# Side-chain changes in a nanobody designed against the Klebsiella surface composition regulator

The target is the surface composition regulator from Klebsiella.

Target sequence: MNHNDMYSMKNFDFLARSFARMHAQGQPVDLQAIVGNMDEEHREWFCQRYELYCRQVNSPAEAAH

Starting nanobody, numbered sequentially along the chain: QVQLVESGGGLVQPGGSLRLSCAASGFTISDYPTTWVRQAPGKGPEWIAVIFPDDSIYRTDSTKGRFTISRDNAKNTLYLQMTSLKPEDTALYYCAKDDDDITGKQYRGPGTQVTVSS

Predicted complex (target, then binder):
Amino acid sequence: MNHNDMYSMKNFDFLARSFARMHAQGQPVDLQAIVGNMDEEHREWFCQRYELYCRQVNSPAEAAH
Amino acid sequence: QVQLVESGGGLVQPGGSLRLSCAASGFTISDYPTTWVRQAPGKGPEWIAVIFPDDSIYRTDSTKGRFTISRDNAKNTLYLQMTSLKPEDTALYYCAKDDDDITGKQYRGPGTQVTVSS
């Protein structure tokens, strides 16, 4: 793991959050189209973050943003 | 105040090309991930591509590489270059900006219509 992984993880975290929002809006999310360009390490991490954000969106946040 | 205004849509024949623009104000476009999304009639939003502050680009496989995202930091503007357009590309195209906040708040523009028909 190199120092560029911090930027990659931030970028993939953004993607996971964005797609979880789409899922919560009832849109089909084609994970293969999303993760197909990621290496295996980033794909696994992305999928974990996507699942996390899907749970958060289904459990309404109390904080206004 | 964050604003995004898309332009460049229109009627184009199959096989044609268009370049969409998204003029940003109220923030520096190179500091945030910015995204193109489309919504076809009767369908939900479809993510197309994102460009990150570090210039990394990710795009959907569904357009088979026909669409290229880019930006011009001096003009604070995001672009989508579309080629080999097909009738199934007919949609409202809009750009979006997310905050860094993990809550995923998103700003979007009103969109620009692209219609691909003979």

All structures and outcomes here are computed predictions, and none has been measured experimentally.

## 1. P33I+F52Y+Q106D

The P33I+F52Y+Q106D variant's predicted engagement with the target fades relative to the starting design. Beforehand, P33 in the binder's CDR1 rests on target F14, F52 in CDR2 lies against target N11, F14 and L15, and Q106 in CDR3 grazes target R21. The variant cannot be placed reliably, so its contacts are unknown and no single change can be blamed.

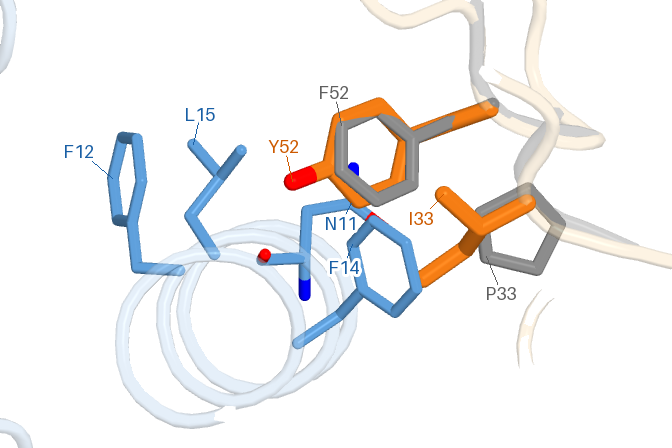
F52Y and P33I, laid onto the earlier pose beside target N11, F12, F14 and L15, with old side chains gray, new ones orange and target residues blue. Only one of the repeated predictions is pictured each time, with dashes for its possible hydrogen bonds; the text goes by what most predictions agree on, which may be fewer bonds.

## 2. D98E

D98E makes little difference to predicted binding, and is not kept. In CDR3, D98 contacts target F14, hydrogen-bonds to target S18 and forms a salt bridge with target R21. Glutamate carries the same charge on a longer side chain, which may explain the tolerance, although there is no dependable pose to check this against.

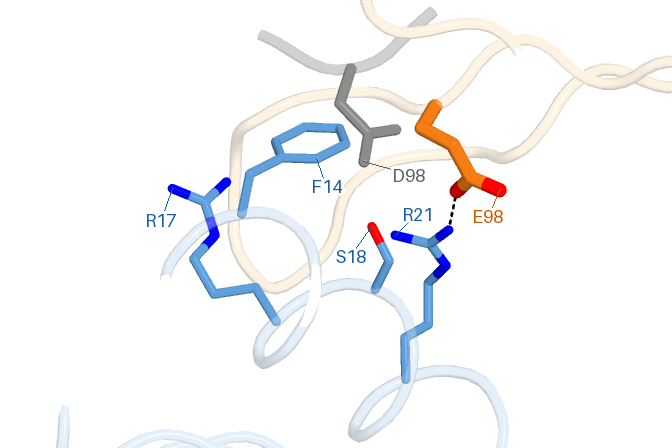
D98E beside target F14, R17, S18 and R21.

## 3. V50I+T103Y

With V50I+T103Y, the binder's predicted affinity is raised, and this becomes the best design so far. In CDR2, V50 only brushes target F14 and L15, whereas the larger isoleucine packs against both. In CDR3, position 103 trades a glancing contact with target R17 for packing on target V57 and a hydrogen bond to the backbone of target Q56.

The pose also shifts. The backbones of binder D99 and D101 gain hydrogen bonds to target R21, binder D100 forms a salt bridge with target R17, and framework W47 leaves target M22. Either change, or both, could underlie the gain.

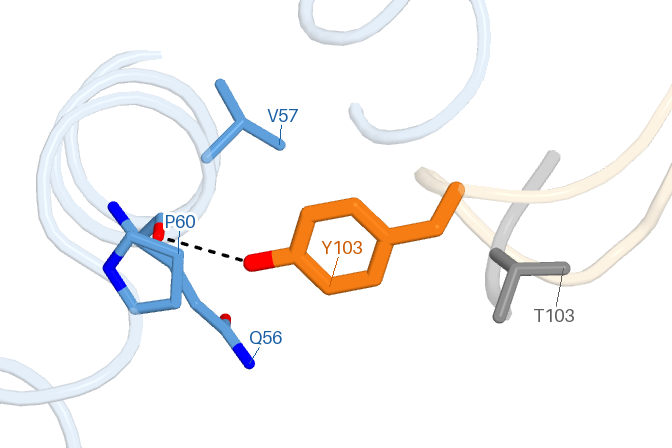
T103Y beside target Q56, V57 and P60, with the old binder laid onto the new pose.

## 4. R59L

R59L is expected to give a poorer binder than the best design so far, and is dropped. R59 in CDR2 hydrogen-bonds through its backbone to target N37, and the variant has no trustworthy pose. Since leucine offers the same backbone groups, the known contact does not explain the loss.

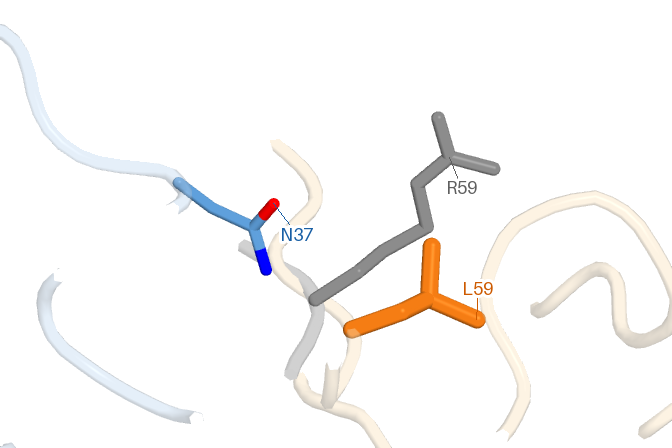
R59L beside target N37.

## 5. Y58W

Y58W is predicted to render the binder far stickier toward the target, and is carried forward. Tyrosine at this CDR2 position lies against target F12 and L15. Tryptophan covers target L15, F19 and I34 and hydrogen-bonds to the backbone of I34. Its larger ring plausibly suits the site by spanning hydrophobic side chains from separate helical segments while offering an NH donor.

Elsewhere, binder W47 exchanges target I34 for S18. Binder D99 loses its bond to target R21, and binder I102 its contact with target R17.

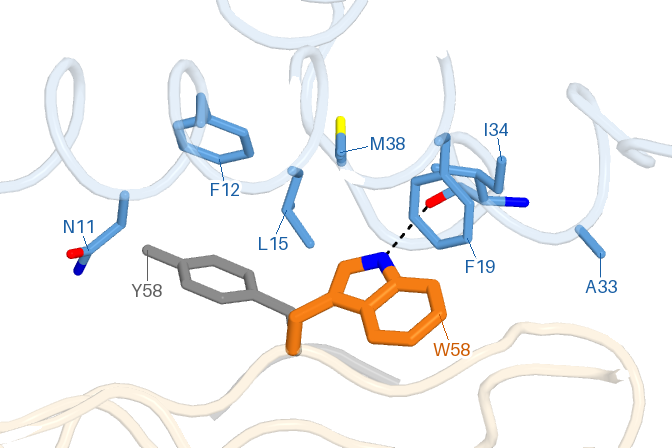
Y58W among target F12, L15, F19 and I34.

## 6. D55G+I57L+Y103P

The D55G+I57L+Y103P variant is expected to bind the target better, and all three changes are kept. CDR2 positions 55 and 57 make no lasting target contact before or after. Binder Y103 has by now lost its steady contacts, and proline only skims target R21. The contacts do not account for the gain, though glycine and proline may alter which loop shapes are favored.

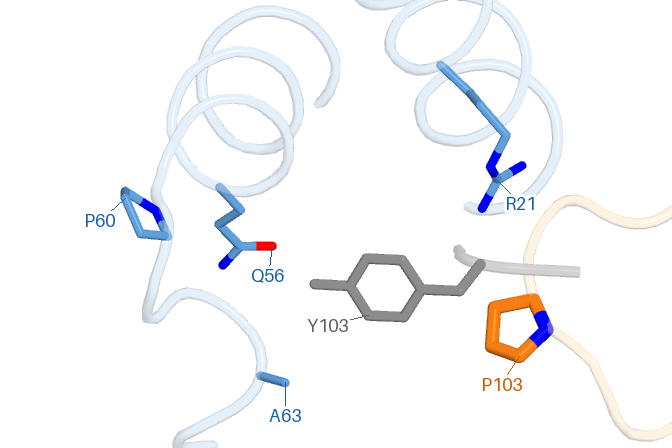
Y103P with target R21, Q56, P60 and A63.

## 7. W58Y

The W58Y variant's modelled engagement with the target fades sharply, so tryptophan stays. Tyrosine packs only against target F12, giving up L15, F19, I34 and the backbone hydrogen bond. Binder W47 also loses target F14, S18 and M22. Its new contact with target I34, and that of binder P103 with target R17, apparently cannot compensate.

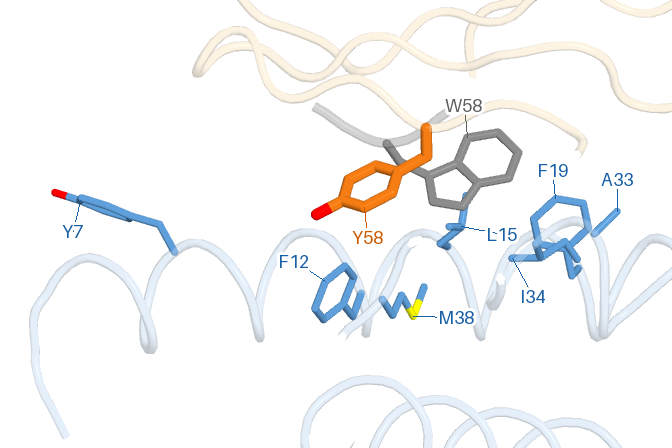
W58Y among target F12, L15, F19 and I34.

## 8. I50V

I50V is predicted to improve binding, and joins the best design so far. Isoleucine at this stage presses on target F14, while the restored valine lightly touches F14 and L15. Less contact thus accompanies a better prediction, perhaps because a smaller side chain lets the surrounding aromatic rings settle. A change accepted in company, as V50I is in trial 3, need not be useful in a later design.

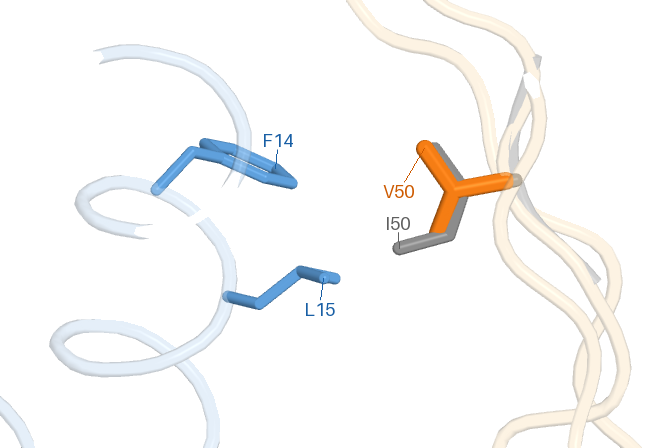
I50V beside target F14 and L15.

## 9. W58Y

When W58Y is made with binder V50 in place, predicted affinity is greatly lowered, and the change is rejected. Tyrosine now retains target L15 and I34, but still lacks the F19 contact and the bond to the I34 backbone. Among other rearrangements, binder W47 moves from target F14 to L15, and binder R59 loses its bond to target N37. Both reversions suggest that tryptophan's reach and hydrogen bond matter beyond aromatic character alone.

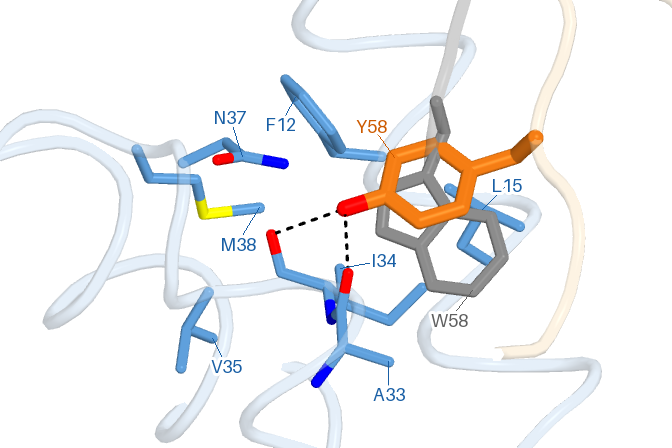
W58Y with target L15, I34 and N37.

## 10. P33A+F52L+G104A

P33A+F52L+G104A is expected to yield a much poorer binder than the best design so far, and is discarded. Binder P33 and F52 both lean on target F14, with F52 also covering N11 and L15, while binder G104 grazes target R21. No reliable pose emerges. Thinner packing around F14 is a possible cause, but the changes are not separated.

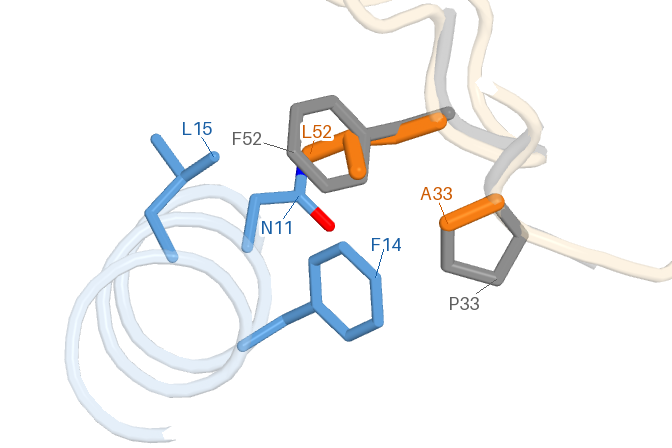
F52L and P33A, laid onto the earlier pose beside target N11, F14 and L15.

## 11. F52T

F52T is predicted to leave the binder far less sticky toward the target, and is not kept. The variant cannot be positioned with confidence, but here the loss belongs to position 52 alone. A small, polar threonine presumably cannot replace the broad ring that lies across target N11, F14 and L15.

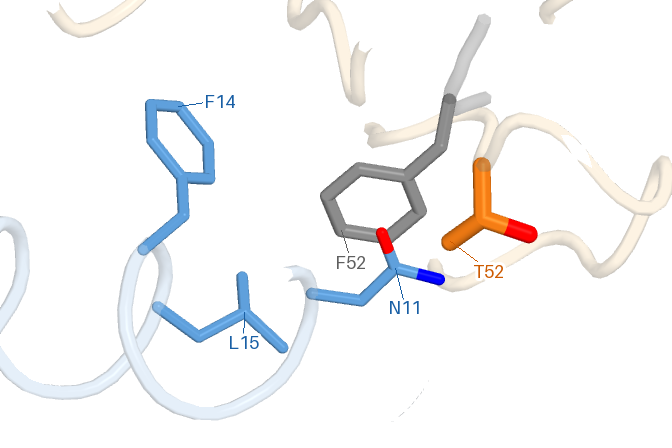
F52T beside target N11, F14 and L15.

## 12. P33H+D54L+S56N

The P33H+D54L+S56N variant is expected to bind the target worse, and is set aside. Histidine preserves proline's contact with target F14. In CDR2, however, D54 and S56 each hydrogen-bond to target N11, whereas leucine makes no steady contact and asparagine scarcely reaches it. Losing these bonds may outweigh new packing of binder P103 on target R17 and a backbone hydrogen bond from binder G104 to target S18, although no change is isolated.

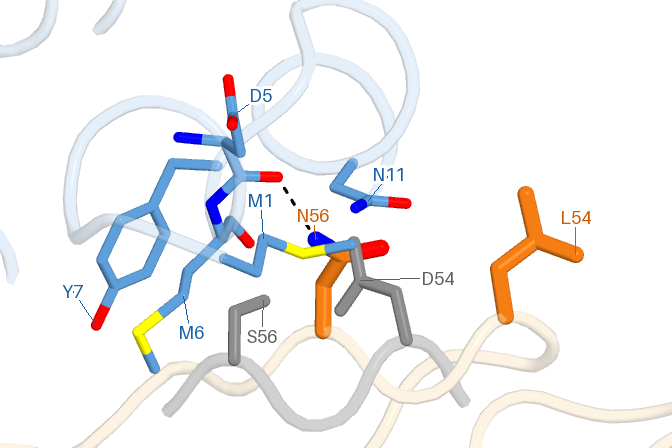
S56N and D54L near target D5, M6, Y7 and N11.

## 13. F52Q+W58I+G104D

The F52Q+W58I+G104D variant's computed engagement with the target falls steeply, and it is rejected. It removes the aromatic side chains that together cover target N11, F14, L15, F19 and I34, and adds a charge where glycine brushes target R21. No credible pose is available, but the result agrees with the single changes at binder positions 52 and 58.

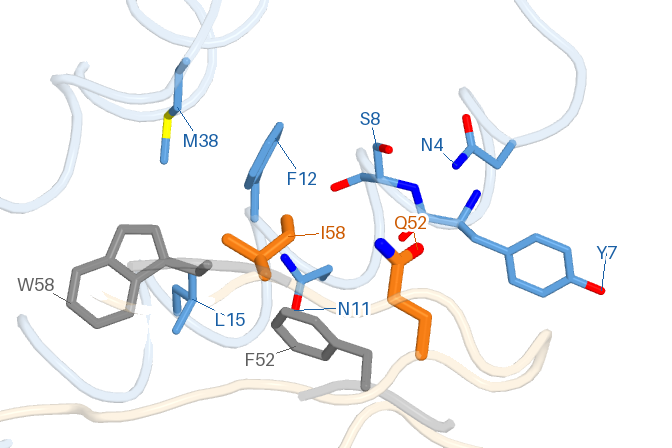
W58I and F52Q near target N11, F12, L15 and M38.

## 14. V50L+D98T+P103V

V50L+D98T+P103V is predicted to impair binding, and is not adopted. Binder L50 keeps a faint contact with target F14 but loses L15, and T98 only grazes the F14 against which D98 packs. Binder V103 lies against target R21, M22 and Q25, where proline has no stable contact. Added packing there may not repay a looser fit around F14, though the individual effects are unresolved.

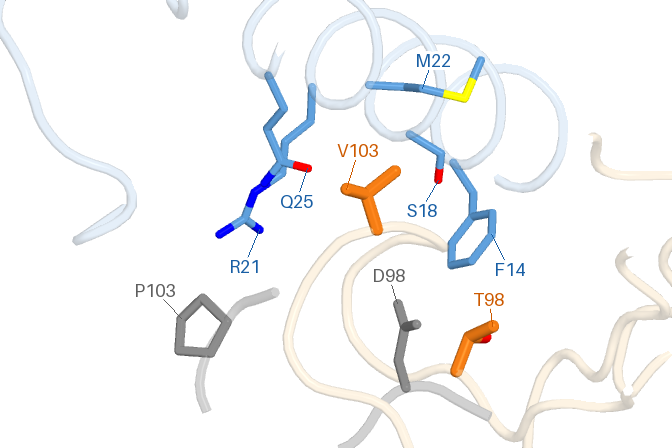
P103V and D98T beside target F14, R21, M22 and Q25, with the old binder laid onto the new pose.

## 15. L57I

With L57I, predicted affinity is neither appreciably raised nor lowered, and leucine stays. Neither side chain holds a steady contact with the target, consistent with a neutral exchange between similar hydrophobic residues.

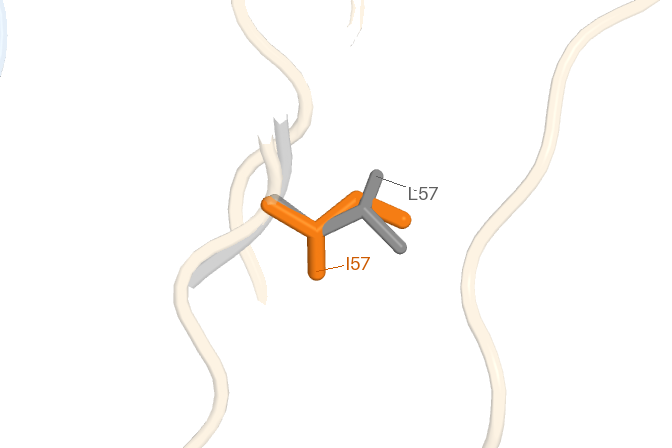
L57I, with no target residue close enough to be drawn.

## 16. I29V+D98E

I29V+D98E is expected to be on par with the best design so far, and is not retained. Position 29 in CDR1 has no persistent target contact in either form. Binder E98 keeps aspartate's packing on target F14 and adds salt bridges to target R17 and R21. These may bring little net benefit because pairing charges costs hydration and side-chain freedom.

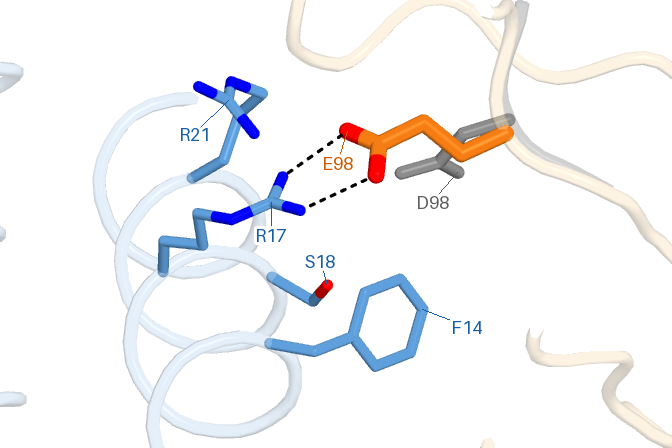
D98E beside target F14, R17, S18 and R21.

## 17. G55D+W58Y+P103G

G55D+W58Y+P103G is modelled as making the binder much less sticky toward the target, and is dropped. Of the replaced residues, only W58 engages the target steadily, at L15, F19 and I34. The variant's pose is uncertain. Trial 9 suggests that W58Y would suffice for the loss, without excluding effects from the other changes.

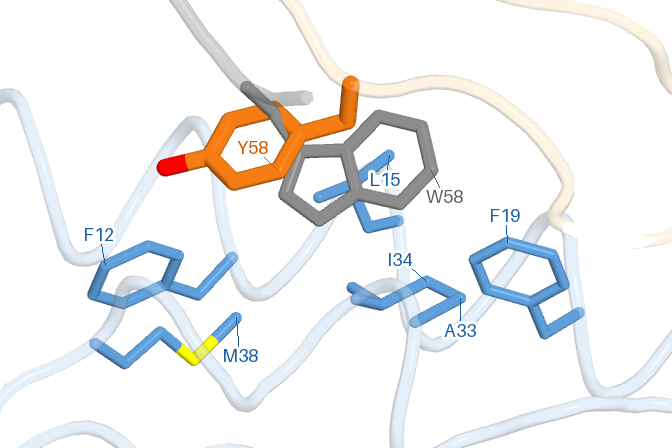
W58Y among target F12, L15, F19 and I34.

## 18. R59E

The R59E variant is expected to bind the target about as well, and arginine stays. The backbone hydrogen bond to target N37 survives the charge reversal. Positive charge therefore seems dispensable, while the loss with leucine in trial 4 may reflect a preference for a polar side chain.

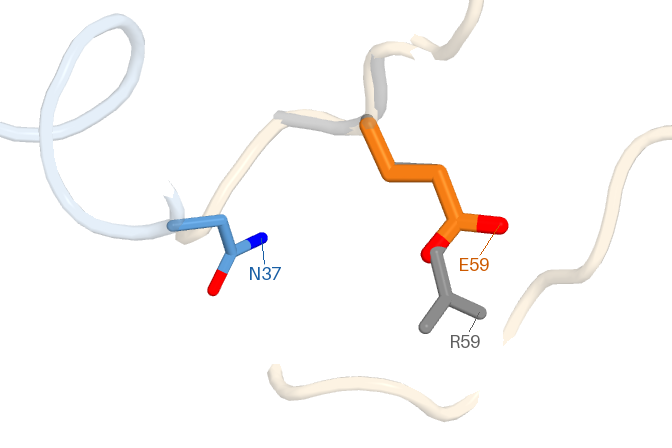
R59E beside target N37.

## 19. F52L+R59K

The F52L+R59K variant's predicted engagement with the target weakens greatly, and it is rejected. Without a reliable pose, the fate of the packing on target N11, F14 and L15 and of the bond to target N37 is unknown. F52L is the likelier cause, since lysine resembles arginine and every variant replacing binder F52 fares worse, but neither change is tested alone.

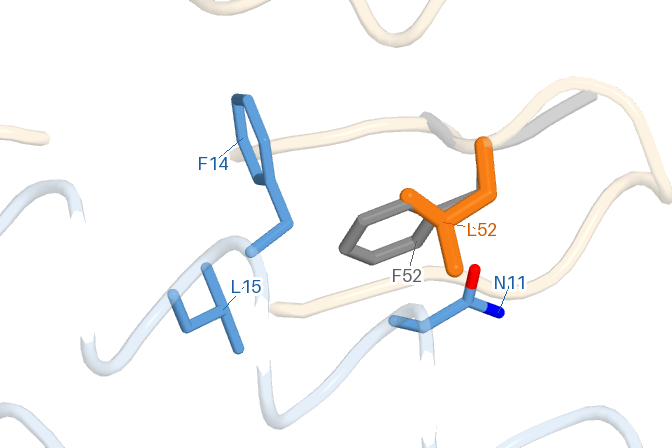
F52L, laid onto the earlier pose beside target N11, F14 and L15.

## What the predictions favor

The best design overall comes from trial 8 and differs from the start by D55G+I57L+Y58W+T103P. It is predicted to bind far better than the start, with a confidently modelled interface.

Final sequence: QVQLVESGGGLVQPGGSLRLSCAASGFTISDYPTTWVRQAPGKGPEWIAVIFPDGSLWRTDSTKGRFTISRDNAKNTLYLQMTSLKPEDTALYYCAKDDDDIPGKQYRGPGTQVTVSS

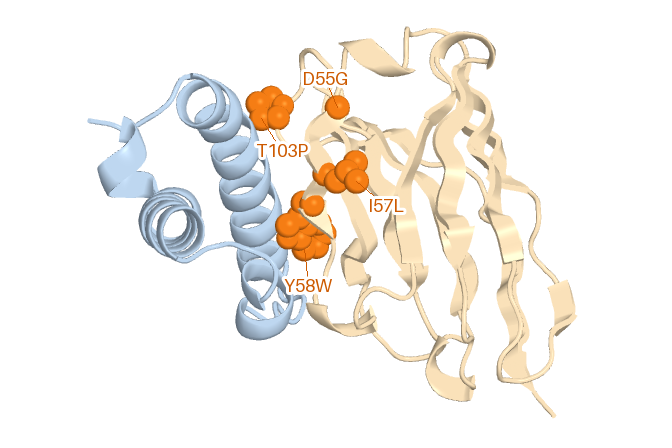
The final complex, with the target pale blue, the binder pale orange and side chains that differ from the start as orange spheres.

The predictions favor large aromatic side chains over the target's hydrophobic helical surface. Binder W58 spans target L15, F19 and I34 and bonds to the I34 backbone, while binder F52 covers target N11, F14 and L15. Framework W47, never varied, lies on target F14, S18, F19 and M22. Binder P33 and D98 also pack around target F14, where valine is preferred to isoleucine at binder position 50.

Polar contacts complete the interface. Binder D54 and S56 hydrogen-bond to target N11, a role that appears to suit short polar side chains. The backbones of binder R59 and T60 bond to target N37, and that of binder D61 to target A33. Binder position 59 accepts arginine or glutamate, and position 98 either acidic residue. Binder G55, L57 and P103 are supported only as a group, with isoleucine serving about as well at 57.

The predictions disfavor replacing binder F52, shrinking W58 even to tyrosine, placing leucine at 59 and, less certainly, giving up the bonds to target N11. They favor preserving the CDR2 aromatic core and its neighboring hydrogen bonds over simply adding contacts in CDR3.